# Mutations in a minibinder against an Actinomycetes beta-lactamase domain protein

A loop phenylalanine stood out at the binding site of this beta-lactamase domain protein from Actinomycetes, offering an aromatic surface near a loop rich in histidines and acidic residues. The binder was a helical miniprotein of 65 residues. None of these designs was made or assayed, and every structure and outcome was computed.

Target sequence: MKVMKKSHACVRLEKDGQILVLDPGVFSEADAAVGADAILITHEHPDHFDEERLRAALEANPAAEIWTLRSVAEQVCAAFPGRVHTVGHGDTFTAVGFDVQVHGEWHAEIHPDVPPMTNVGYLIDGGKVFHPGDALTVPDRAVETLMLPVMPPWGKISEVIDYIREVKPQRAFDIHDALVTDLARPIYDSTLAALVGAEHLRLVSGESTAL

Starting binder: SKEEDVRRARELMDRIANEPDSPDAPALAEELKRLLRDNPEEMAQEFALPMYIVFNLYAAARLRQ

Folding the sequences together gives this model.
């Protein structure tokens, strides 16, 4: 399996000539989802979900389909009839040869005065990759590669550190990173390096690596 | 212009936040997403957290329907 980082929370997975794209939002490249055979969306915030990026992908590949939670599926199913599948916590499915298990129900709390939003995470191929979306969900399976939300406005660095310590992945790649300034990034990265034993790695947008 | 787009985005966020269950809210949310798509750095720098709050209010209103 090969992983490619796109901007922010967008991740492209390639296996056996099939391409799975997660979370192509408005902070991702305009073509971030083009070439996808399958698309997964974790929640409806615009930085993870953009109908125009979905349209670009589904027009480029007539066989491409979307799996996502109810709140996103309800918004897009009419635009892409027969190509949108609703999933939720505890569901399992196969998307173009990728085995997927759905973990989590809620976006991390922004503040008690802000109504909650739904969010799901996707465990790919038995834990080879876990993408939590905007949550610190710990799946009930071992995780080899964790897509780690960095400097999220909804999370303290202590919560992120405790999350990666609890998940205990072999490696973590940064996501949710489009809002991080060049000044802030090395401060955050050095704090993680000092307090976390797991391998923490950064892929820049467009960079790929084999898993 | 970017200044006009920032002013419009603020107006849209105010309208959605005040009446997230309005019949107009879906169209306002789509226009706000378009402004964000067209000016991601400017909108993020000006509004990142307030915009997330507005989209949570809009999502909650749809759940009540």
């Amino acid at each position: 399996m090969k992983v490619m980082k796109k901007s922010h929370a967008c991740v492209r997975l390639e296996k056996d000539g099939q391409i799975l794209v997660l979370d192509p939002g408005v902070f991702s490249e305009a073509d971030a989802a083009v070439g996808a055979d399958a698309i997964l969306i974790t929640h409806e915030h615009p930085d993870h979900f953009d109908e125009e990026r979905l349209r670009a992908a589904l027009e480029a590949n007539p066989a491409a389909e979307i799996w996502t939670l109810r709140s996103v599926a309800e918004q897009v199913c009419a635009a892409f009839p027969g190509r949108v599948h609703t999933v939720g916590h505890g569901d399992t499915f196969t998307a173009v040869g990728f085995d997927v298990q759905v973990h989590g129900e809620w976006h991390a709390e922004i503040h008690p005065d802000v109504p909650p939003m739904t969010n799901v995470g996707y465990l790919i191929d038995g834990g080879k990759v876990f993408h939590p979306g905007d949550a610190l969900t710990v799946p009930d399976r071992a995780v080899e590669t964790l897509m780690l939300p960095v400097m999220p406005p909804w999370g303290k660095i202590s919560e992120v550190i405790d999350y990666i310590r609890e998940v205990k992945p072999q490696r973590a790649f940064d996501i949710h990173d489009a809002l991080v300034t060049d000044l802030a990034r090395p401060i955050y990265d050095s704090t993680l390096a000092a307090l976390v034993g797991a391998e923490h790695l950064r892929l820049v947008s467009g960079e790929s690596t084999a898993l | 212009s970017k200044e006009e787009d920032v002013r419009r985005a603020r107006e849209l966020m105010d309208r959605i936040a005040n009446e997230p269950d309005s019949p107009d809210a879906p169209a306002l949310a789509e226009e706000l997403k378009r402004l964000l798509r067209d000016n991601p750095e400017e909108m993020a720098q000006e509004f990142a957290l307030p915009m997330y709050i507005v989209f949570n209010l809009y999502a909650a209103a749809r759940l009540r329907q």

At the start, binder residues L36 (helix 2), P40 and A44 (helix 3) surrounded that phenylalanine, target F27. Further along, helix 3 lay against the target loops spanning E44 to D47 and V114 to M117. Each variant was compared with its parent, the best design up to that point.

## N56I

Replacing the helix 3 asparagine with isoleucine was computed to be strongly unfavorable. Binder N56 had hydrogen-bonded to target H45 and the backbone of P115 while resting against V114 and M117. The variant could not be placed reliably, plausibly because an isoleucine side chain cannot form those bonds.

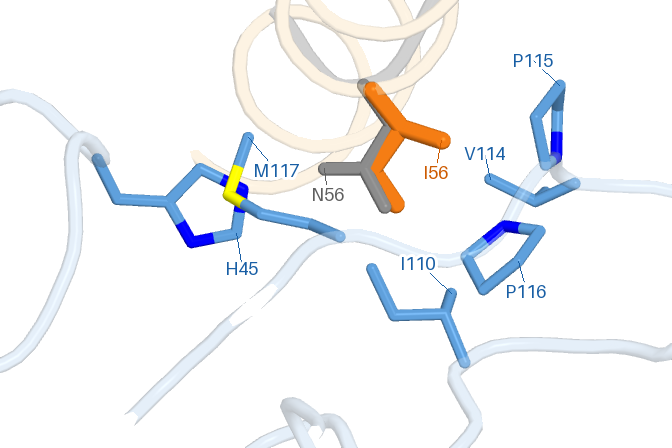
N56I laid onto the parent's pose, with the old side chain gray, the new one orange, and target residues including H45, V114, P115 and M117 blue. Here and below, any dashes link polar atoms that lie close in one sampled model; the description keeps to bonds found in a majority of the models.

## A59L in the starting binder

A59L, one turn further along helix 3, was computed to be very unfavorable. The alanine had only grazed target E44 and M117, and the leucine variant had no dependable bound structure, leaving no contacts to explain the result.

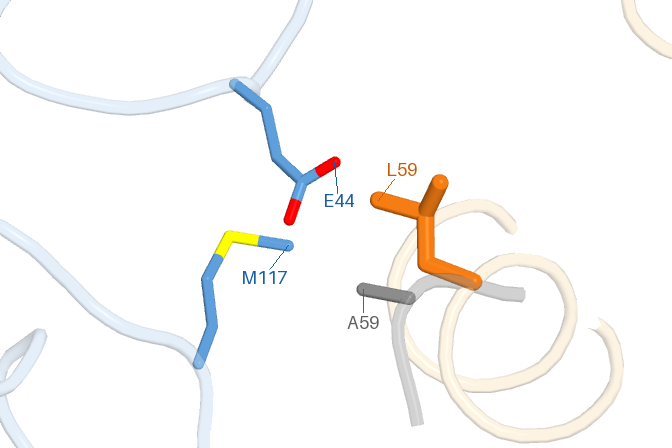
A59L beside target E44 and M117.

## A48M

Methionine in place of A48, in helix 3, was computed to be favorable and was carried forward. Where alanine had scarcely reached target L179, methionine lay against both L179 and F27, although binder L36 lost its own contact with F27. The long, flexible side chain probably filled a gap between these hydrophobic residues.

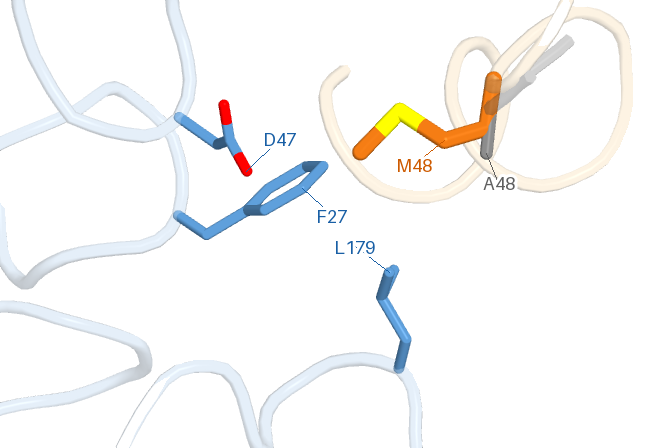
A48M with target F27, D47 and L179.

## L36V

The helix 2 mutation L36V was computed to be about neutral, so leucine stayed. The shorter valine kept the contact with target V26 but no longer reached P46, suggesting that touching P46 from here mattered little.

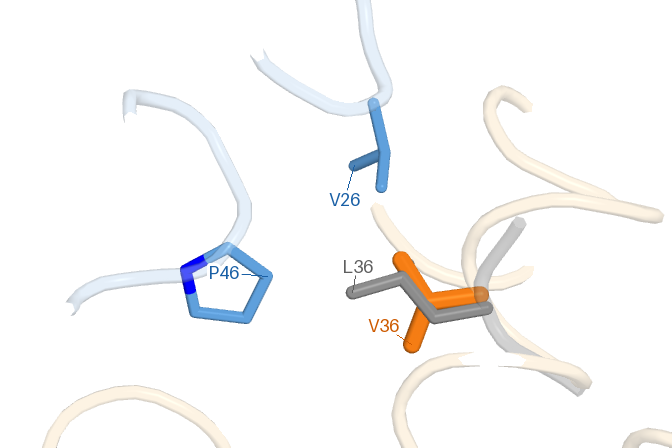
L36V next to target V26 and P46.

## N56P

N56P was computed to be highly unfavorable. No convincing complex emerged. Proline lacks the amide that had bonded to target H45 and P115, and it may also have distorted helix 3.

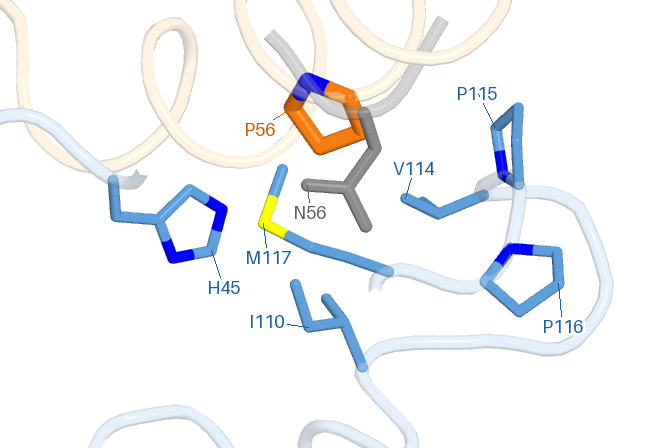
N56P among target residues including H45, V114, P115 and M117.

## F47L

The change from phenylalanine to leucine at position 47 of helix 3 was computed to be favorable, and it joined A48M in the parent. Neither side chain touched the target consistently, so the contacts did not explain the gain. An effect on the binder's own packing was one possibility.

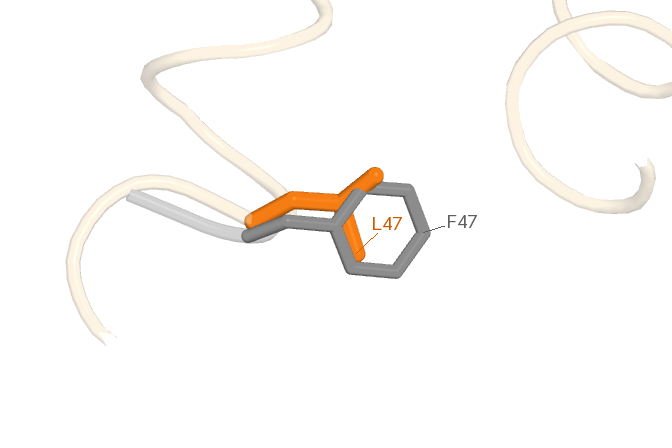
F47L, with no target residue near enough to draw.

## F55Y in the A48M/F47L parent

Adding a hydroxyl to F55 in helix 3 was computed to be unfavorable. Both rings rested on target P46, a nonpolar partner with little to offer a hydroxyl. Elsewhere, binder K33 traded its hydrogen bond to target Q75 for one to the backbone of target F49 and met V26 and P46, while binder R37 stopped packing against target D50. Which change carried the cost was unclear.

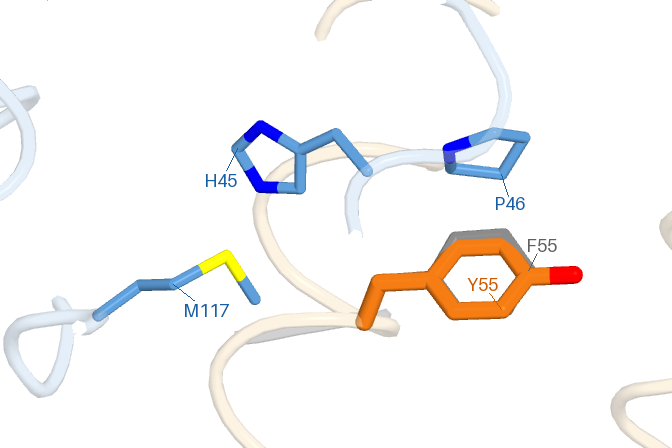
F55Y with target H45, P46 and M117.

## A44Y

A44Y, early in helix 3, was computed to be unfavorable. Tyrosine touched target F27 as alanine had, but binder M48 lost contact with that ring. Binder L36 also left target V26, which binder P40 now reached. The larger side chain seemed to disrupt the fit of its neighbors.

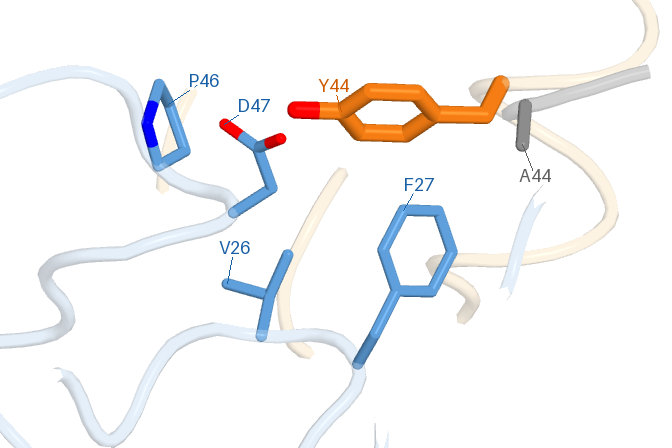
A44Y near target V26, F27, P46 and D47.

## A59Y

Tyrosine at binder position 59 was computed to be strongly unfavorable. It reached target E44, Q75 and M117, well beyond the alanine, and binder R37 gained a salt bridge to target E52. However, binder K33 lost its hydrogen bond to Q75, and binder R62 its salt bridge to E44. The bulky ring may have crowded this partly polar patch.

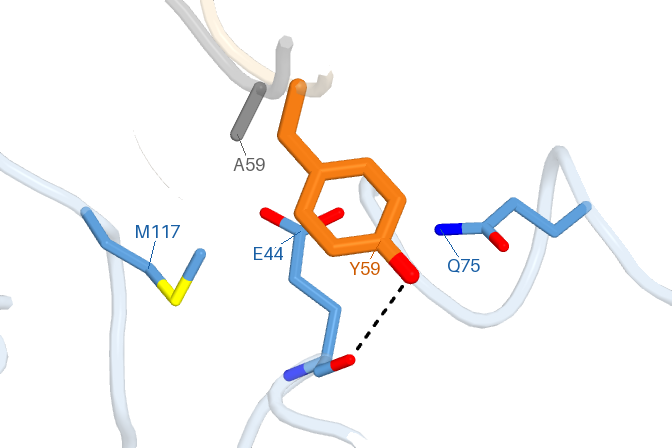
A59Y with target E44, Q75 and M117.

## N56S

Shortening N56 to serine was computed to be very unfavorable. Serine still hydrogen-bonded to target H45, but lost the bond to the P115 backbone and the packing against V114 and M117. Polarity alone was apparently insufficient. Together with the isoleucine and proline variants, this suggested that asparagine had both the reach and the bonding groups to link the two target loops.

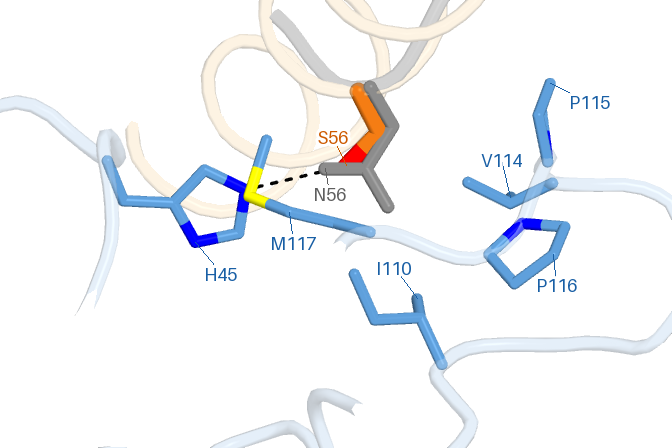
N56S with nearby target residues, including H45, V114, P115 and M117.

## L36M

The L36M variant was computed to be unfavorable. Methionine kept leucine's contacts with target V26 and P46 and added F27. Binder R37 gained target V26 and a salt bridge to E52, and binder M48 reached target D47, while binder K33 lost its bond to target Q75. The contacts, mostly gains, gave no clear reason for the decline.

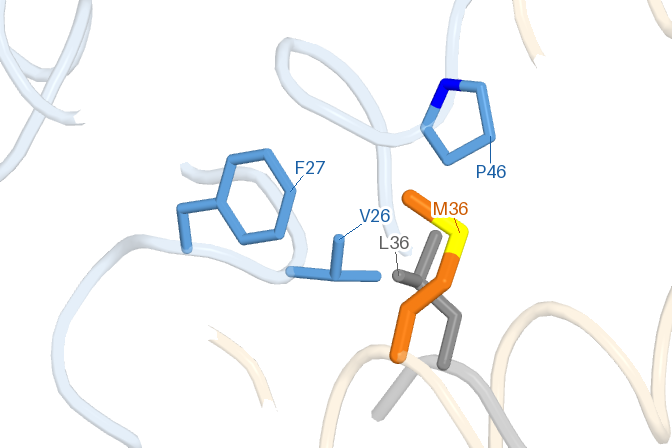
L36M beside target V26, F27 and P46.

## Y52F

Removing the hydroxyl from Y52 in helix 3 was computed to make little difference, and the parent kept tyrosine. Phenylalanine lost the hydrogen bond to target D47 but still lay against that residue, and it touched P46 in place of H45. The ring therefore appeared to matter more than the hydroxyl.

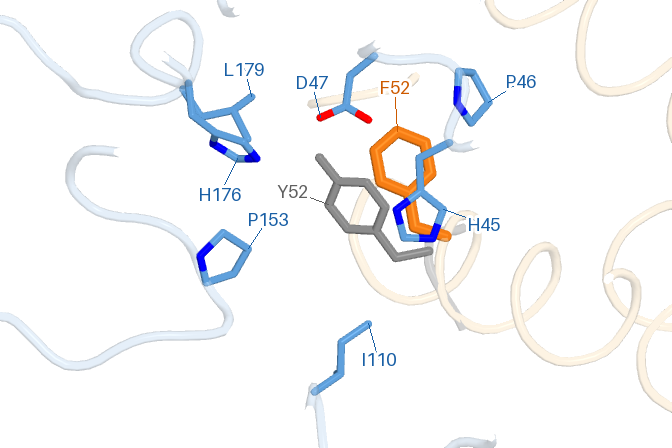
Y52F among target residues including H45, P46, D47 and P153.

## A59L in the A48M/F47L parent

In this parent, A59L was computed to be favorable and was kept. Leucine settled against target E44, which alanine had only brushed. Binder R37 gained packing with target V26 and R53 and a salt bridge to E52, and binder E30 no longer sat near the like charge of target E51. Binder K33 lost target Q75, and binder L36 lost target P46.

The same mutation had fared very poorly in the starting binder, so its value evidently depended on A48M, F47L or both. Those mutations may have seated the helix in a way that accommodated leucine, though not the larger tyrosine.

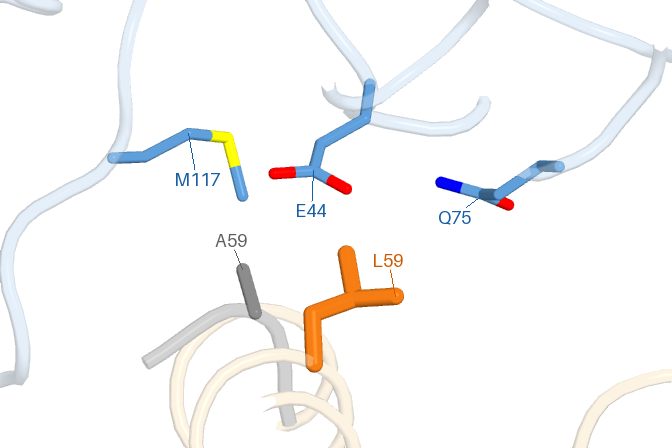
A59L with target E44, Q75 and M117.

## F55Y in the A48M/F47L/A59L parent

With L59 present, F55Y was computed to be highly unfavorable. Phenylalanine had covered target P46, whereas the tyrosine variant found no reliable binding position. The hydroxyl was thus disfavored in both parents, perhaps because it was costly to bury.

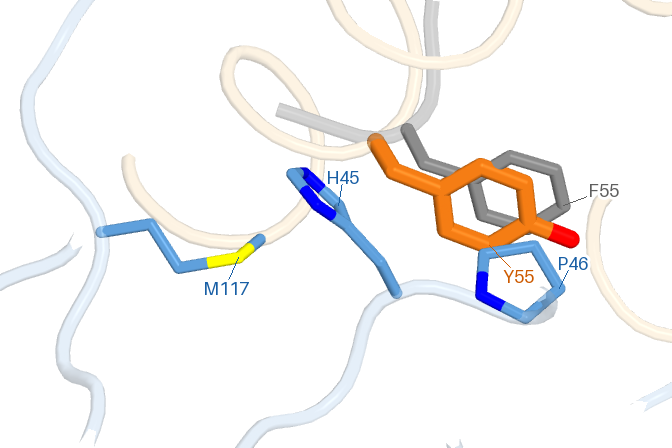
F55Y near target H45, P46 and M117.

## A44I

Isoleucine in place of A44 was computed to be strongly unfavorable. Alanine had sat directly against target F27, and the variant's placement was uncertain. As with tyrosine, the likely problem was too much bulk at a point of close approach.

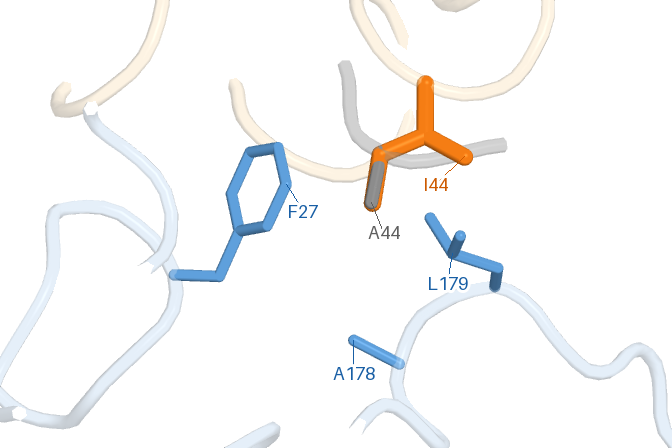
A44I with target F27, A178 and L179.

## M51N

The helix 3 mutation M51N was computed to be very unfavorable. Methionine had spanned target F27, P46 and D47, and without it no trustworthy complex was predicted. A short, polar asparagine probably could not cover the nonpolar faces of the phenylalanine and proline.

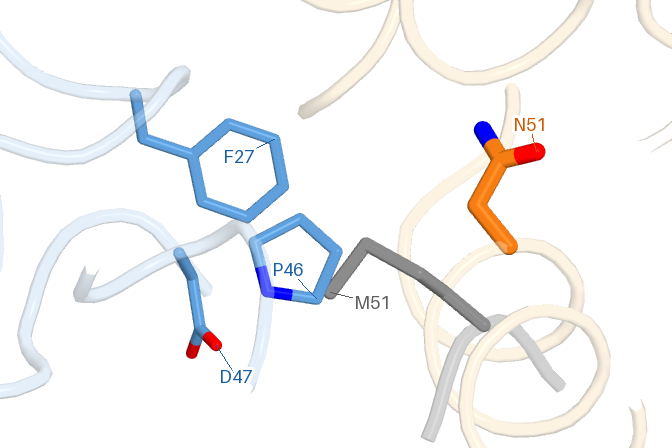
M51N beside target F27, P46 and D47.

## E30K

Reversing the charge of E30 in helix 2 was computed to be unfavorable. Neither glutamate nor lysine made a lasting target contact in this parent, so the effect was presumably indirect. Binder L36 moved from target V26 and F27 to P46, and binder R37 lost its salt bridge to target E52. New contacts from binder M43 to target F27 and binder M48 to target D47 apparently did not compensate.

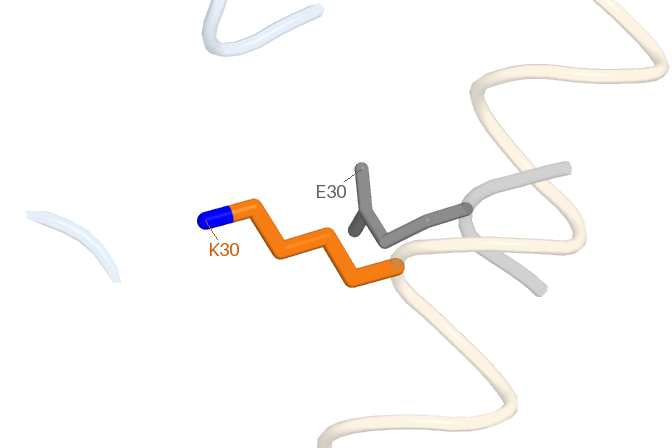
E30K, with no target residue within drawing range.

## A48M, F47L and A59L together

The best design carried A48M, F47L and A59L. It was computed to be far more favorable than the starting binder, and its interface was predicted with confidence.

Final binder: SKEEDVRRARELMDRIANEPDSPDAPALAEELKRLLRDNPEEMAQELMLPMYIVFNLYLAARLRQ

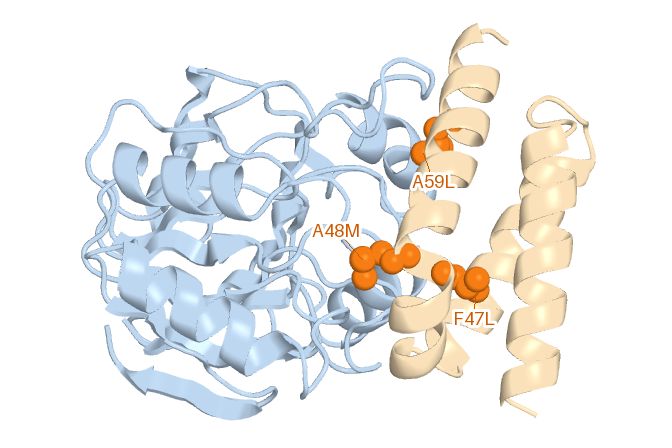
The whole final complex, with the target pale blue, the binder pale orange and the side chains of A48M, F47L and A59L as orange spheres.

## What the target wanted from a binder

The predictions favored a close hydrophobic fit around target F27, with a small alanine at binder position 44, supported by L36 and P40, and long nonpolar side chains at 48 and 51. In the final model, binder M48 also reached target H8, P153, H176 and L179.

Further along helix 3, they favored asparagine at 56 to link target H45 with the P115 backbone, and phenylalanine at 55 against target P46. Either tyrosine or phenylalanine served at 52, beside target D47. Binder I53, L57 and A60 lined the target loop at V114 and P115, while binder R37 formed salt bridges with target D50 and E52, although none of these binder positions was varied. Leucine was preferred at 47 without any steady target contact, and at 59 only once M48 and L47 were present.

The predictions argued against replacing binder N56, enlarging A44, or introducing asparagine at 51, tyrosine at 55 or 59, methionine at 36 or lysine at 30. Extra contacts alone did not ensure better predicted binding, and a mutation's effect could reverse with its parent.